# Mutating a minibinder against a Brachyspira VRR-NUC protein

A phenylalanine, next to a tyrosine on one of the target's helices, marked this binding site: an aromatic patch on a surface rich in lysine and arginine. The target was a VRR-NUC domain-containing protein from Brachyspira, and the binder was a 78-residue design with three helices.

Target sequence: MIVFRKIDEADRIKKYKRIRQLIEVEKRDKDPFRESQIQNMIIAYLNEQNIDYHPSMSGIKASSGLAKFMKSQGINEGHSDLIIYAKTKKHEILLLELKIVKGKLSDVQKEWLRNKAKKGYAVSVAYGYYDAVYKIERYLEDKPILYGIKNIKRHTRKINYFRLPNIRRFIRRIV

Starting binder: MLEELEELIEELYESGDPAFEEIMEDVWDDAEEEFYKQNPDLIDDDEDIIDRGFDSFADRNQDKYLLIFIKRVARRFL

In silico complex, binder last:
């Protein structure tokens, strides 16, 4: 079973509200998790949820058909840390890069992710453990996932476009 | 015609209703996904370039996403 199970709206809202709160807590943590710790925690999460995956490790060839498929599509450097083998209505797999909370993508990683996005793959970058859980859960529900590459700036500006004066003017215009 | 909806949205905005805020965030996610689908070269590019590009995209498509937003609010709360 690859498609994420449907949950009722109230439970989904509560789950995402809680995850978003934990993302903010992790961002302010004075002793944040290291990248290897985040990967170990995400692997445990994936195992608990019975979600198929394969880690991409530098210098280690995955024997899975997906790793060979990714290589056959021109992936040479900057390979994402995780391949999530979960088919949704929109995508066959999720390519997920894991970073520490304050991490940054290298130029090689950026180029790799851009190339995969151009080919139509689902790609995302997670900054911390709870951000990774959030993006995996969003992916499984066919929610947008590309926005995750710029989460911080998006959150600070979301109010500017859906401000009450703008909404009010639009409603009055369509009457 | 839409007076009930306008009043409801003002109440939801002031209260900070979690479902209302989730709808707003979902519509932002839809817009961001479409922006990157149209501009895959901008994924994690220079932040100022992305910001200006998305601001332009969102401004050009504001009525579309406001309509989607209003419809989702109406469906959920009316």
């Amino acid at each position: 079973m690859i498609v994420f199970r449907k949950i009722d709206e109230a439970d989904r809202i509560k789950k995402y509200k809680r995850i978003r709160q934990l993302i903010e807590v992790e961002k302010r943590d004075k002793d944040p998790f290291r990248e290897s710790q985040i990967q170990n925690m995400i692997i445990a999460y994936l195992n608990e949820q019975n979600i198929d995956y394969h880690p991409s490790m530098s210098g280690i060839k995955a024997s899975s058909g997906l790793a060979k498929f990714m290589k056959s599509q021109g992936i040479n450097e900057g390979h994402s840390d995780l391949i999530i083998y979960a088919k949704t209505k929109k995508h066959e797999i999720l390519l997920l890069e894991l970073k520490i909370v304050k991490g940054k993508l290298s130029d090689v990683q950026k180029e790799w992710l851009r190339n995969k996005a151009k080919k139509g793959y689902a790609v995302s970058v997670a900054y911390g453990y709870y951000d990774a859980v959030y993006k995996i859960e969003r992916y499984l529900e066919d929610k947008p996932i590309l926005y995750g590459i710029k989460n911080i700036k998006r959150h600070t500006r979301k109010i500017n476009y859906f401000r009450l004066p703008n909404i009010r003017r639009f409603i009055r215009r369509i009457v | 015609m839409l007076e009930e909806l306008e009043e409801l949205i003002e109440e939801l905005y002031e209260s900070g209703d979690p479902a209302f805020e989730e709808i707003m965030e979902d519509v932002w996610d839809d817009a961001e996904e479409e922006f990157y689908k149209q501009n895959p070269d901008l994924i994690d590019d220079d932040e100022d370039i992305i910001d200006r590009g998305f601001d332009s995209f969102a401004d050009r498509n504001q009525d579309k996403y406001l309509l989607i937003f209003i419809k989702r609010v109406a469906r959920r709360f009316l």

All structures were predicted, and each change was judged from the computed interface rather than by experiment. Every mutation was in the binder, and each variant was compared with the reference, the best design up to that point.

1. E25D+D26F+E33L gave a poorer predicted binder than the starting design. In helix 2, E25 had formed a salt bridge with target R20, D26 had paired with target R138 and K143, and E33 had rested against target P144. The variant could not be placed reliably, so its contacts were unknown. Shortening one acid and removing two others probably suited this basic surface less well.

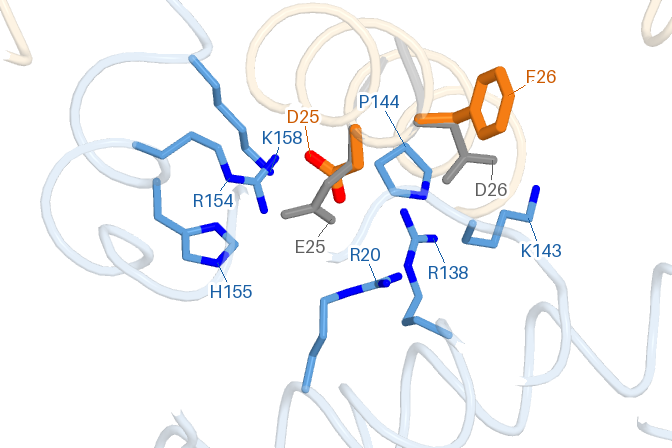
E25D and D26F overlaid on the reference pose, with old side chains in gray, new ones in orange and target residues, including R20, R138 and K143, in blue. Here and below, any dashes link polar atoms that lie close in one sampled model; the text goes by what most predictions agree on, which may be fewer bonds.

2. With D41E+L66T+I70S, the modelled interaction got weaker. In helix 3, L66 had lain against target F162, I167 and F170, and I70 against target F170 and I171. Loop residue D41 had paired with target K118. No dependable pose emerged, but since D41E kept its charge, the likelier cost was putting small polar side chains opposite a hydrophobic patch.

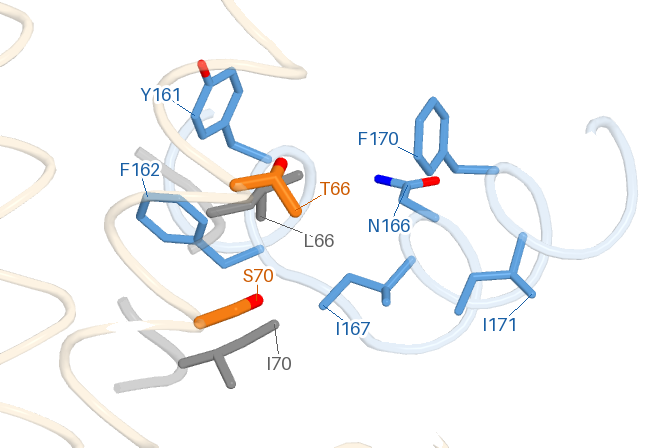
L66T and I70S with target F162, I167, F170 and I171.

3. L2F+E6F+D29K weakened the modelled interaction. Near the binder's N terminus, L2 had touched target I171 and V175, while E6 had paired with target R168 and R172. In helix 2, D29 had formed salt bridges with target R138 and R154. The new arrangement was uncertain. A lysine facing those arginines may have been repelled, although the bulky phenylalanines could also have contributed.

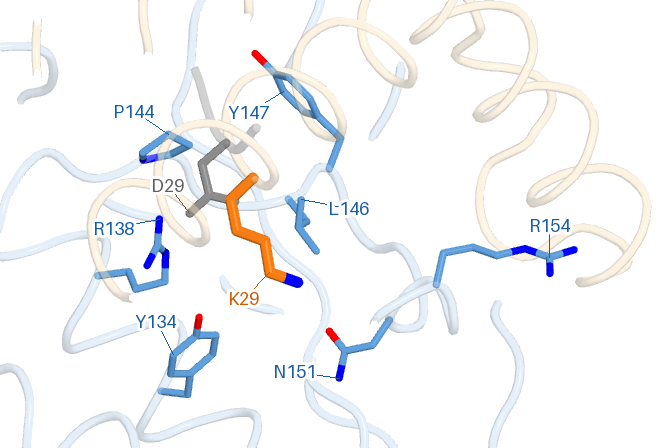
D29K with target R138, P144 and R154.

4. M24Y+D29W+D45Y made a poorer predicted binder. M24 in helix 2 had leaned on target F162, and loop residue D45 had only grazed target R114. The variant had no convincing placement. Tryptophan could not replace the charge that D29 had offered target R138 and R154, and the larger rings may also have crowded the interface.

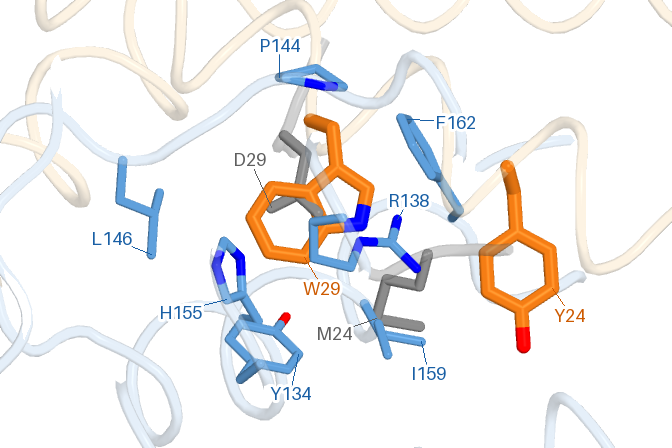
D29W and M24Y with target R138, P144 and F162.

5. The modelled interaction was weaker with E10F+E47V+A58S. E10 in helix 1 had touched target L164 and paired with target R168. In helix 3, A58 had sat against target Y161, while E47 had scarcely reached target K150. Losing the E10 salt bridge was a plausible cost, but the pose was too uncertain to check this.

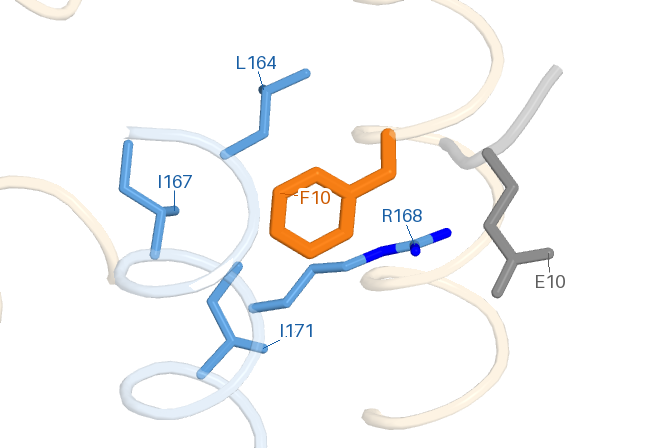
E10F with target L164, I167, R168 and I171.

6. D26K+F69I produced a poorer predicted binder. D26 had been paired with target R138 and K143, and F69 in helix 3 had contacted target F162 and I167. No reliable new contacts could be read. Charge reversal beside basic residues seemed the more likely problem, though a beta-branched isoleucine might also have fitted the helix less well.

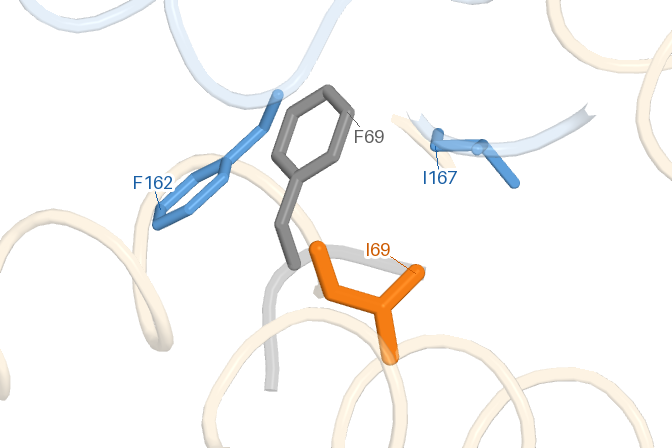
F69I with target F162 and I167.

7. D29F+L66E+R76N weakened the modelled interaction, so the starting design remained the reference. The mutations removed the acid facing target R138 and R154, charged a position that had nestled among target F162, I167 and F170, and took away the helix 3 partner of target E9. Any of these could have hurt, and the prediction did not settle on a trustworthy pose.

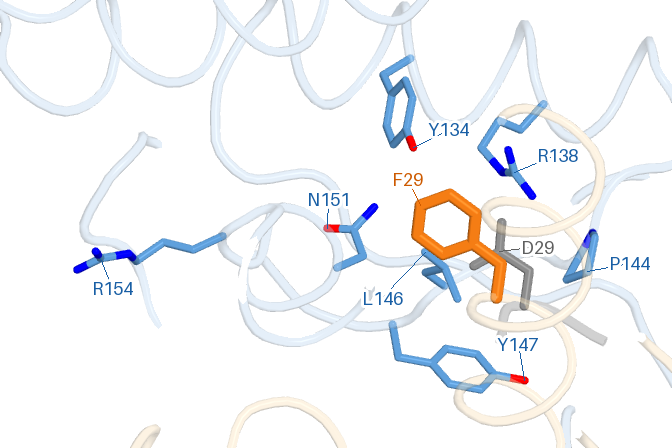
D29F with target R138, P144 and R154.

8. E6L+E22D+D44L gave a better predicted binder and became the reference. In the loop, D44 had touched target L105, whereas L44 lay against target L113, R114 and Y147. L6 kept its packing against target R168 and I171 without the old salt bridges, and D22 preserved the contacts with target R12 and I13. Binder Y13 gained a hydrogen bond to the backbone of target L164, and binder I43 reached target A117. Leucine probably suited the largely nonpolar surroundings of position 44, although it was not tested alone.

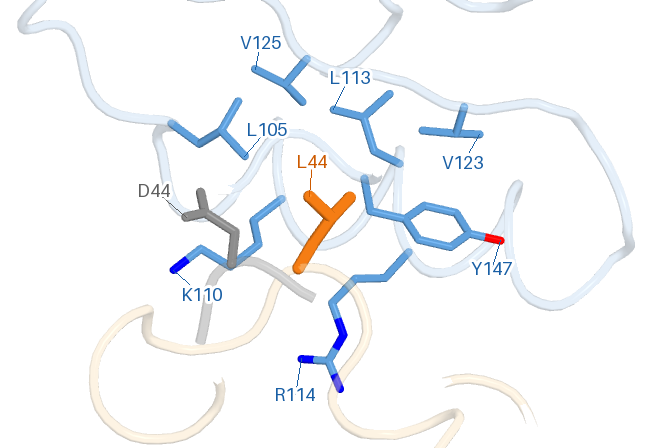
D44L with target L105, L113, R114 and Y147.

9. With E25F+D45N+D46E, the modelled interaction became far weaker. E25 had formed salt bridges with target R20 and K158, whereas loop residues D45 and D46 had made no consistent contact. The variant could not be positioned with confidence. The old contacts pointed toward E25F, which put an uncharged ring among basic side chains, but an effect on the loop remained possible.

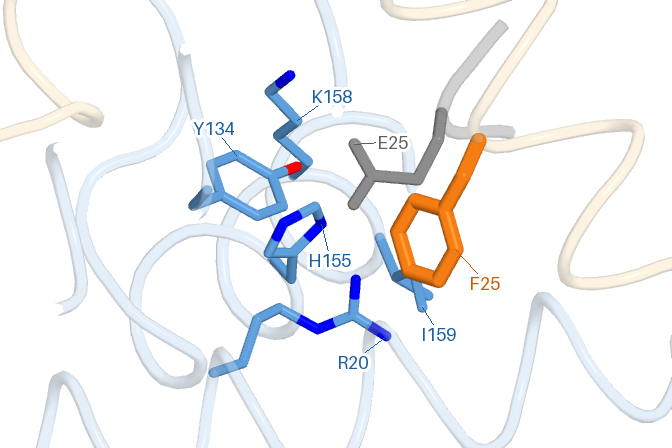
E25F with target R20, Y134 and K158.

10. E21A+D55S was a far poorer predicted binder. E21 in helix 2 had no regular partner, while D55 in helix 3 had paired with target R157. The new pose was unreliable. This reference may have depended on that acid near R157, or on its overall negative charge, but the contacts did not readily explain so large a decline.

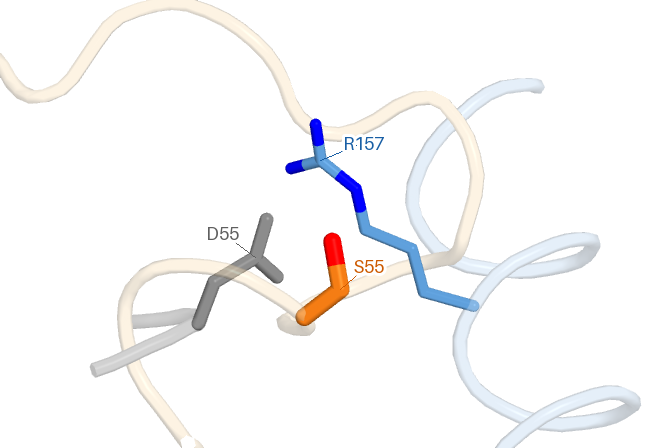
D55S overlaid on the reference pose, with target R157.

11. P18E+W28F+F69L strengthened the modelled interaction, and all three mutations were carried forward. In helix 2, P18 had only brushed target I13, whereas E18 formed a salt bridge with target K17. W28 had hydrogen-bonded to the backbone of target R154 and lain against target R157, K158, Y161 and F162, yet F28 made only glancing contact with F162. L69 still met target F162 and I167. Elsewhere, binder L44 reached target L105 and binder D46 paired with target K110. The gains may have outweighed the loss at position 28.

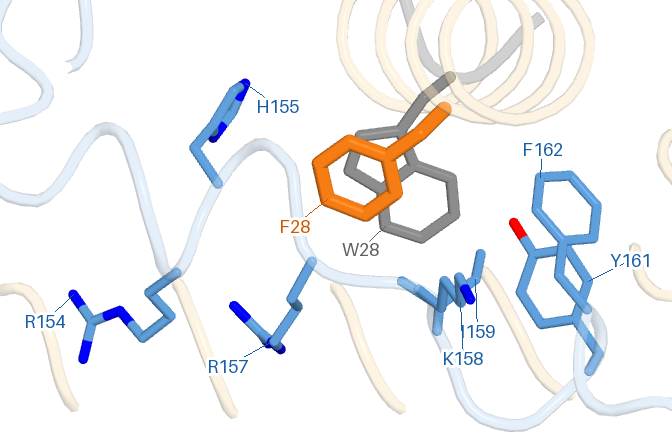
W28F with target R154, R157, K158, Y161 and F162.

12. D45E+Y65H yielded a better predicted binder, which replaced the reference. The longer E45 turned a marginal contact with target R114 into a salt bridge. In helix 3, Y65 had rested on target Y161; H65 kept that contact, hydrogen-bonded to it and also touched target F162. Either mutation could have helped. Binder E47 gained a salt bridge with target R157 and binder A31 met target Y161. Against this, binder E25 lost its bridge to target R20, binder L69 left target I167, and binder D22 came near the like charge of target E9.

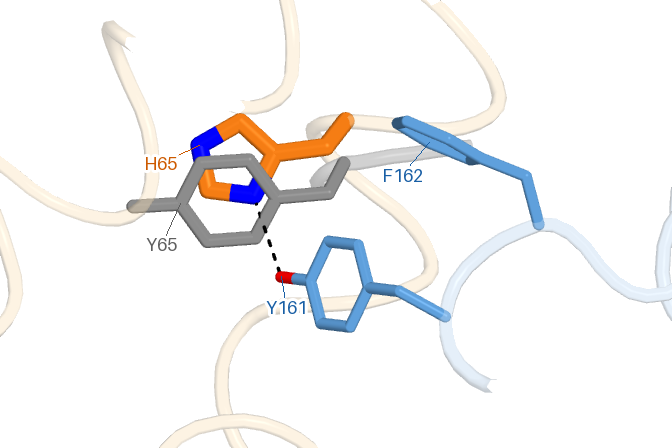
Y65H with target Y161 and F162.

13. The modelled interaction got stronger with D55K+L67K, and this variant became the reference. Position 55 had no persistent contact before or after, so its acid may have become dispensable once binder E47 engaged target R157. K67 lay against target F170 as leucine had, presumably through its hydrocarbon stem. Binder L44 reached target V125, and binder E47 hydrogen-bonded to the backbone of target K150. Binder E18 traded its bridge with target K17 for contact with target K14, and binder R76 lost its pairing with target E9. The mutated residues' own contacts did not explain the gain.

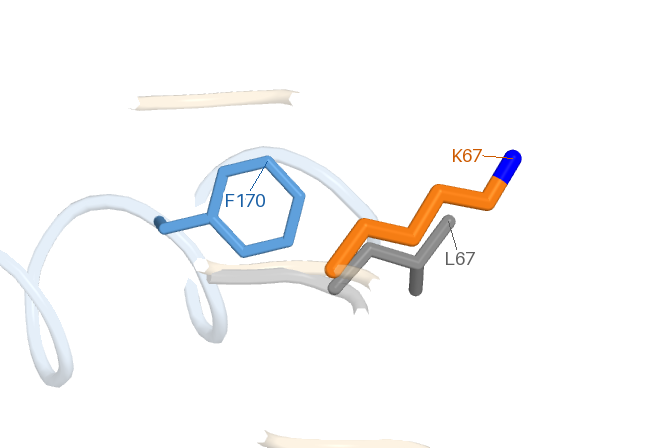
L67K with target F170.

14. E47L+F54I made the modelled interaction much weaker. L47 touched target K153 and R157 but could not reproduce the glutamate's salt bridge to R157 or its hydrogen bond to the backbone of target K150. Further along helix 3, F54 had spanned target R157 and Y161, while I54 reached only R157. Other contacts shifted too: binder E25 gained a hydrogen bond to target Y134, and binder N61 lost one to target Y161. Both the missing charge and the missing ring may have mattered.

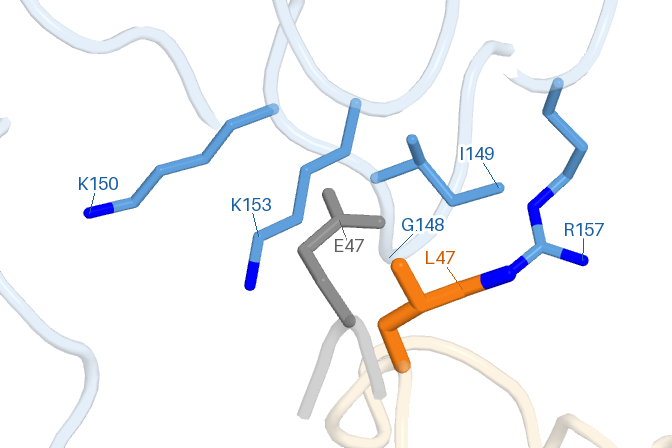
E47L with target K150, K153 and R157.

15. Y13M+A58L gave a much poorer predicted binder. Y13 in helix 1 had hydrogen-bonded to the backbone of target F162 while resting on target L164 and I167. M13 touched target R163 and L164 without that bond. L58 kept contact with target Y161, added a backbone hydrogen bond to it and reached target R157. Among other shifts, binder A31 lost contact with target Y161. The absent tyrosine hydroxyl, crowding by leucine, or both could have been responsible.

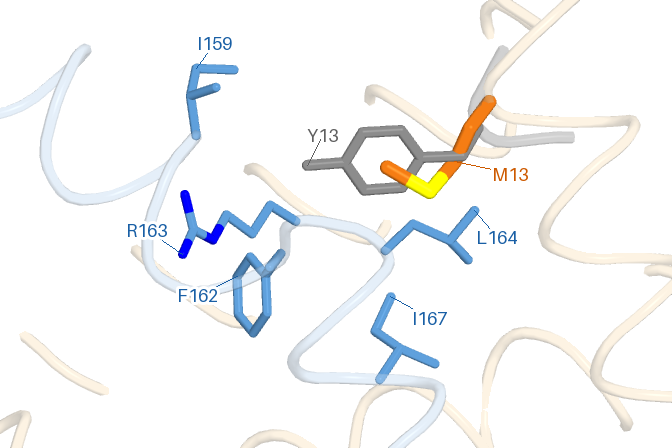
Y13M with target F162, R163, L164 and I167.

The best design overall was variant 13, a far better predicted binder than the start, with a confidently modelled interface. It carried E6L+P18E+E22D+W28F+D44L+D45E+D55K+Y65H+L67K+F69L.

Final binder: MLEELLELIEELYESGDEAFEDIMEDVFDDAEEEFYKQNPDLILEDEDIIDRGFKSFADRNQDKHLKILIKRVARRFL

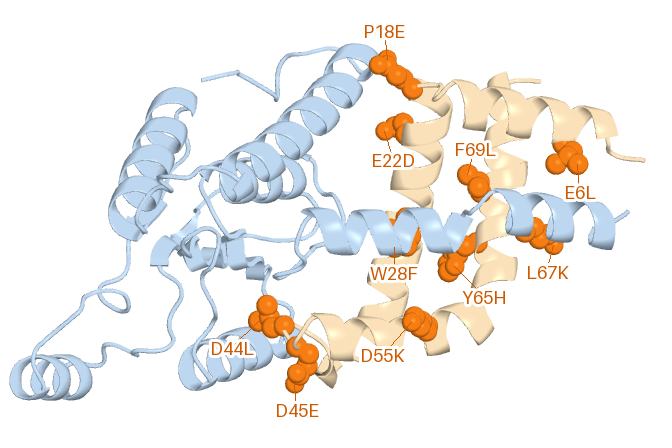
The whole final complex, with the target in pale blue, the binder in pale orange and side chains that differed from the start as orange spheres.

The predictions favored hydrophobic coverage of the target stretch from Y161 to I171. Binder M24, V27, L66 and L69 gathered around target F162, while binder L6 and I70 covered target I171. Binder F28 lay against target Y161 and F162 in the final model, so its earlier loss of contact did not persist. The favored design also had rings able to hydrogen-bond at binder positions 13 and 65, an aromatic at 54 and a small residue at 58. In the loop, leucine at 44 occupied a second nonpolar patch formed by target L105, L113, V125 and Y147.

Around these patches, the predictions favored acids at binder positions 10, 25, 26, 29, 45 and 47, facing target arginines and lysines. They disfavored variants that put hydrophobic or positive side chains at those positions, small polar ones at 66 and 70, or an acid at 66. Lysine was accommodated at 55 and 67. Because the mutations always came in groups, these preferences remained inferences about individual positions.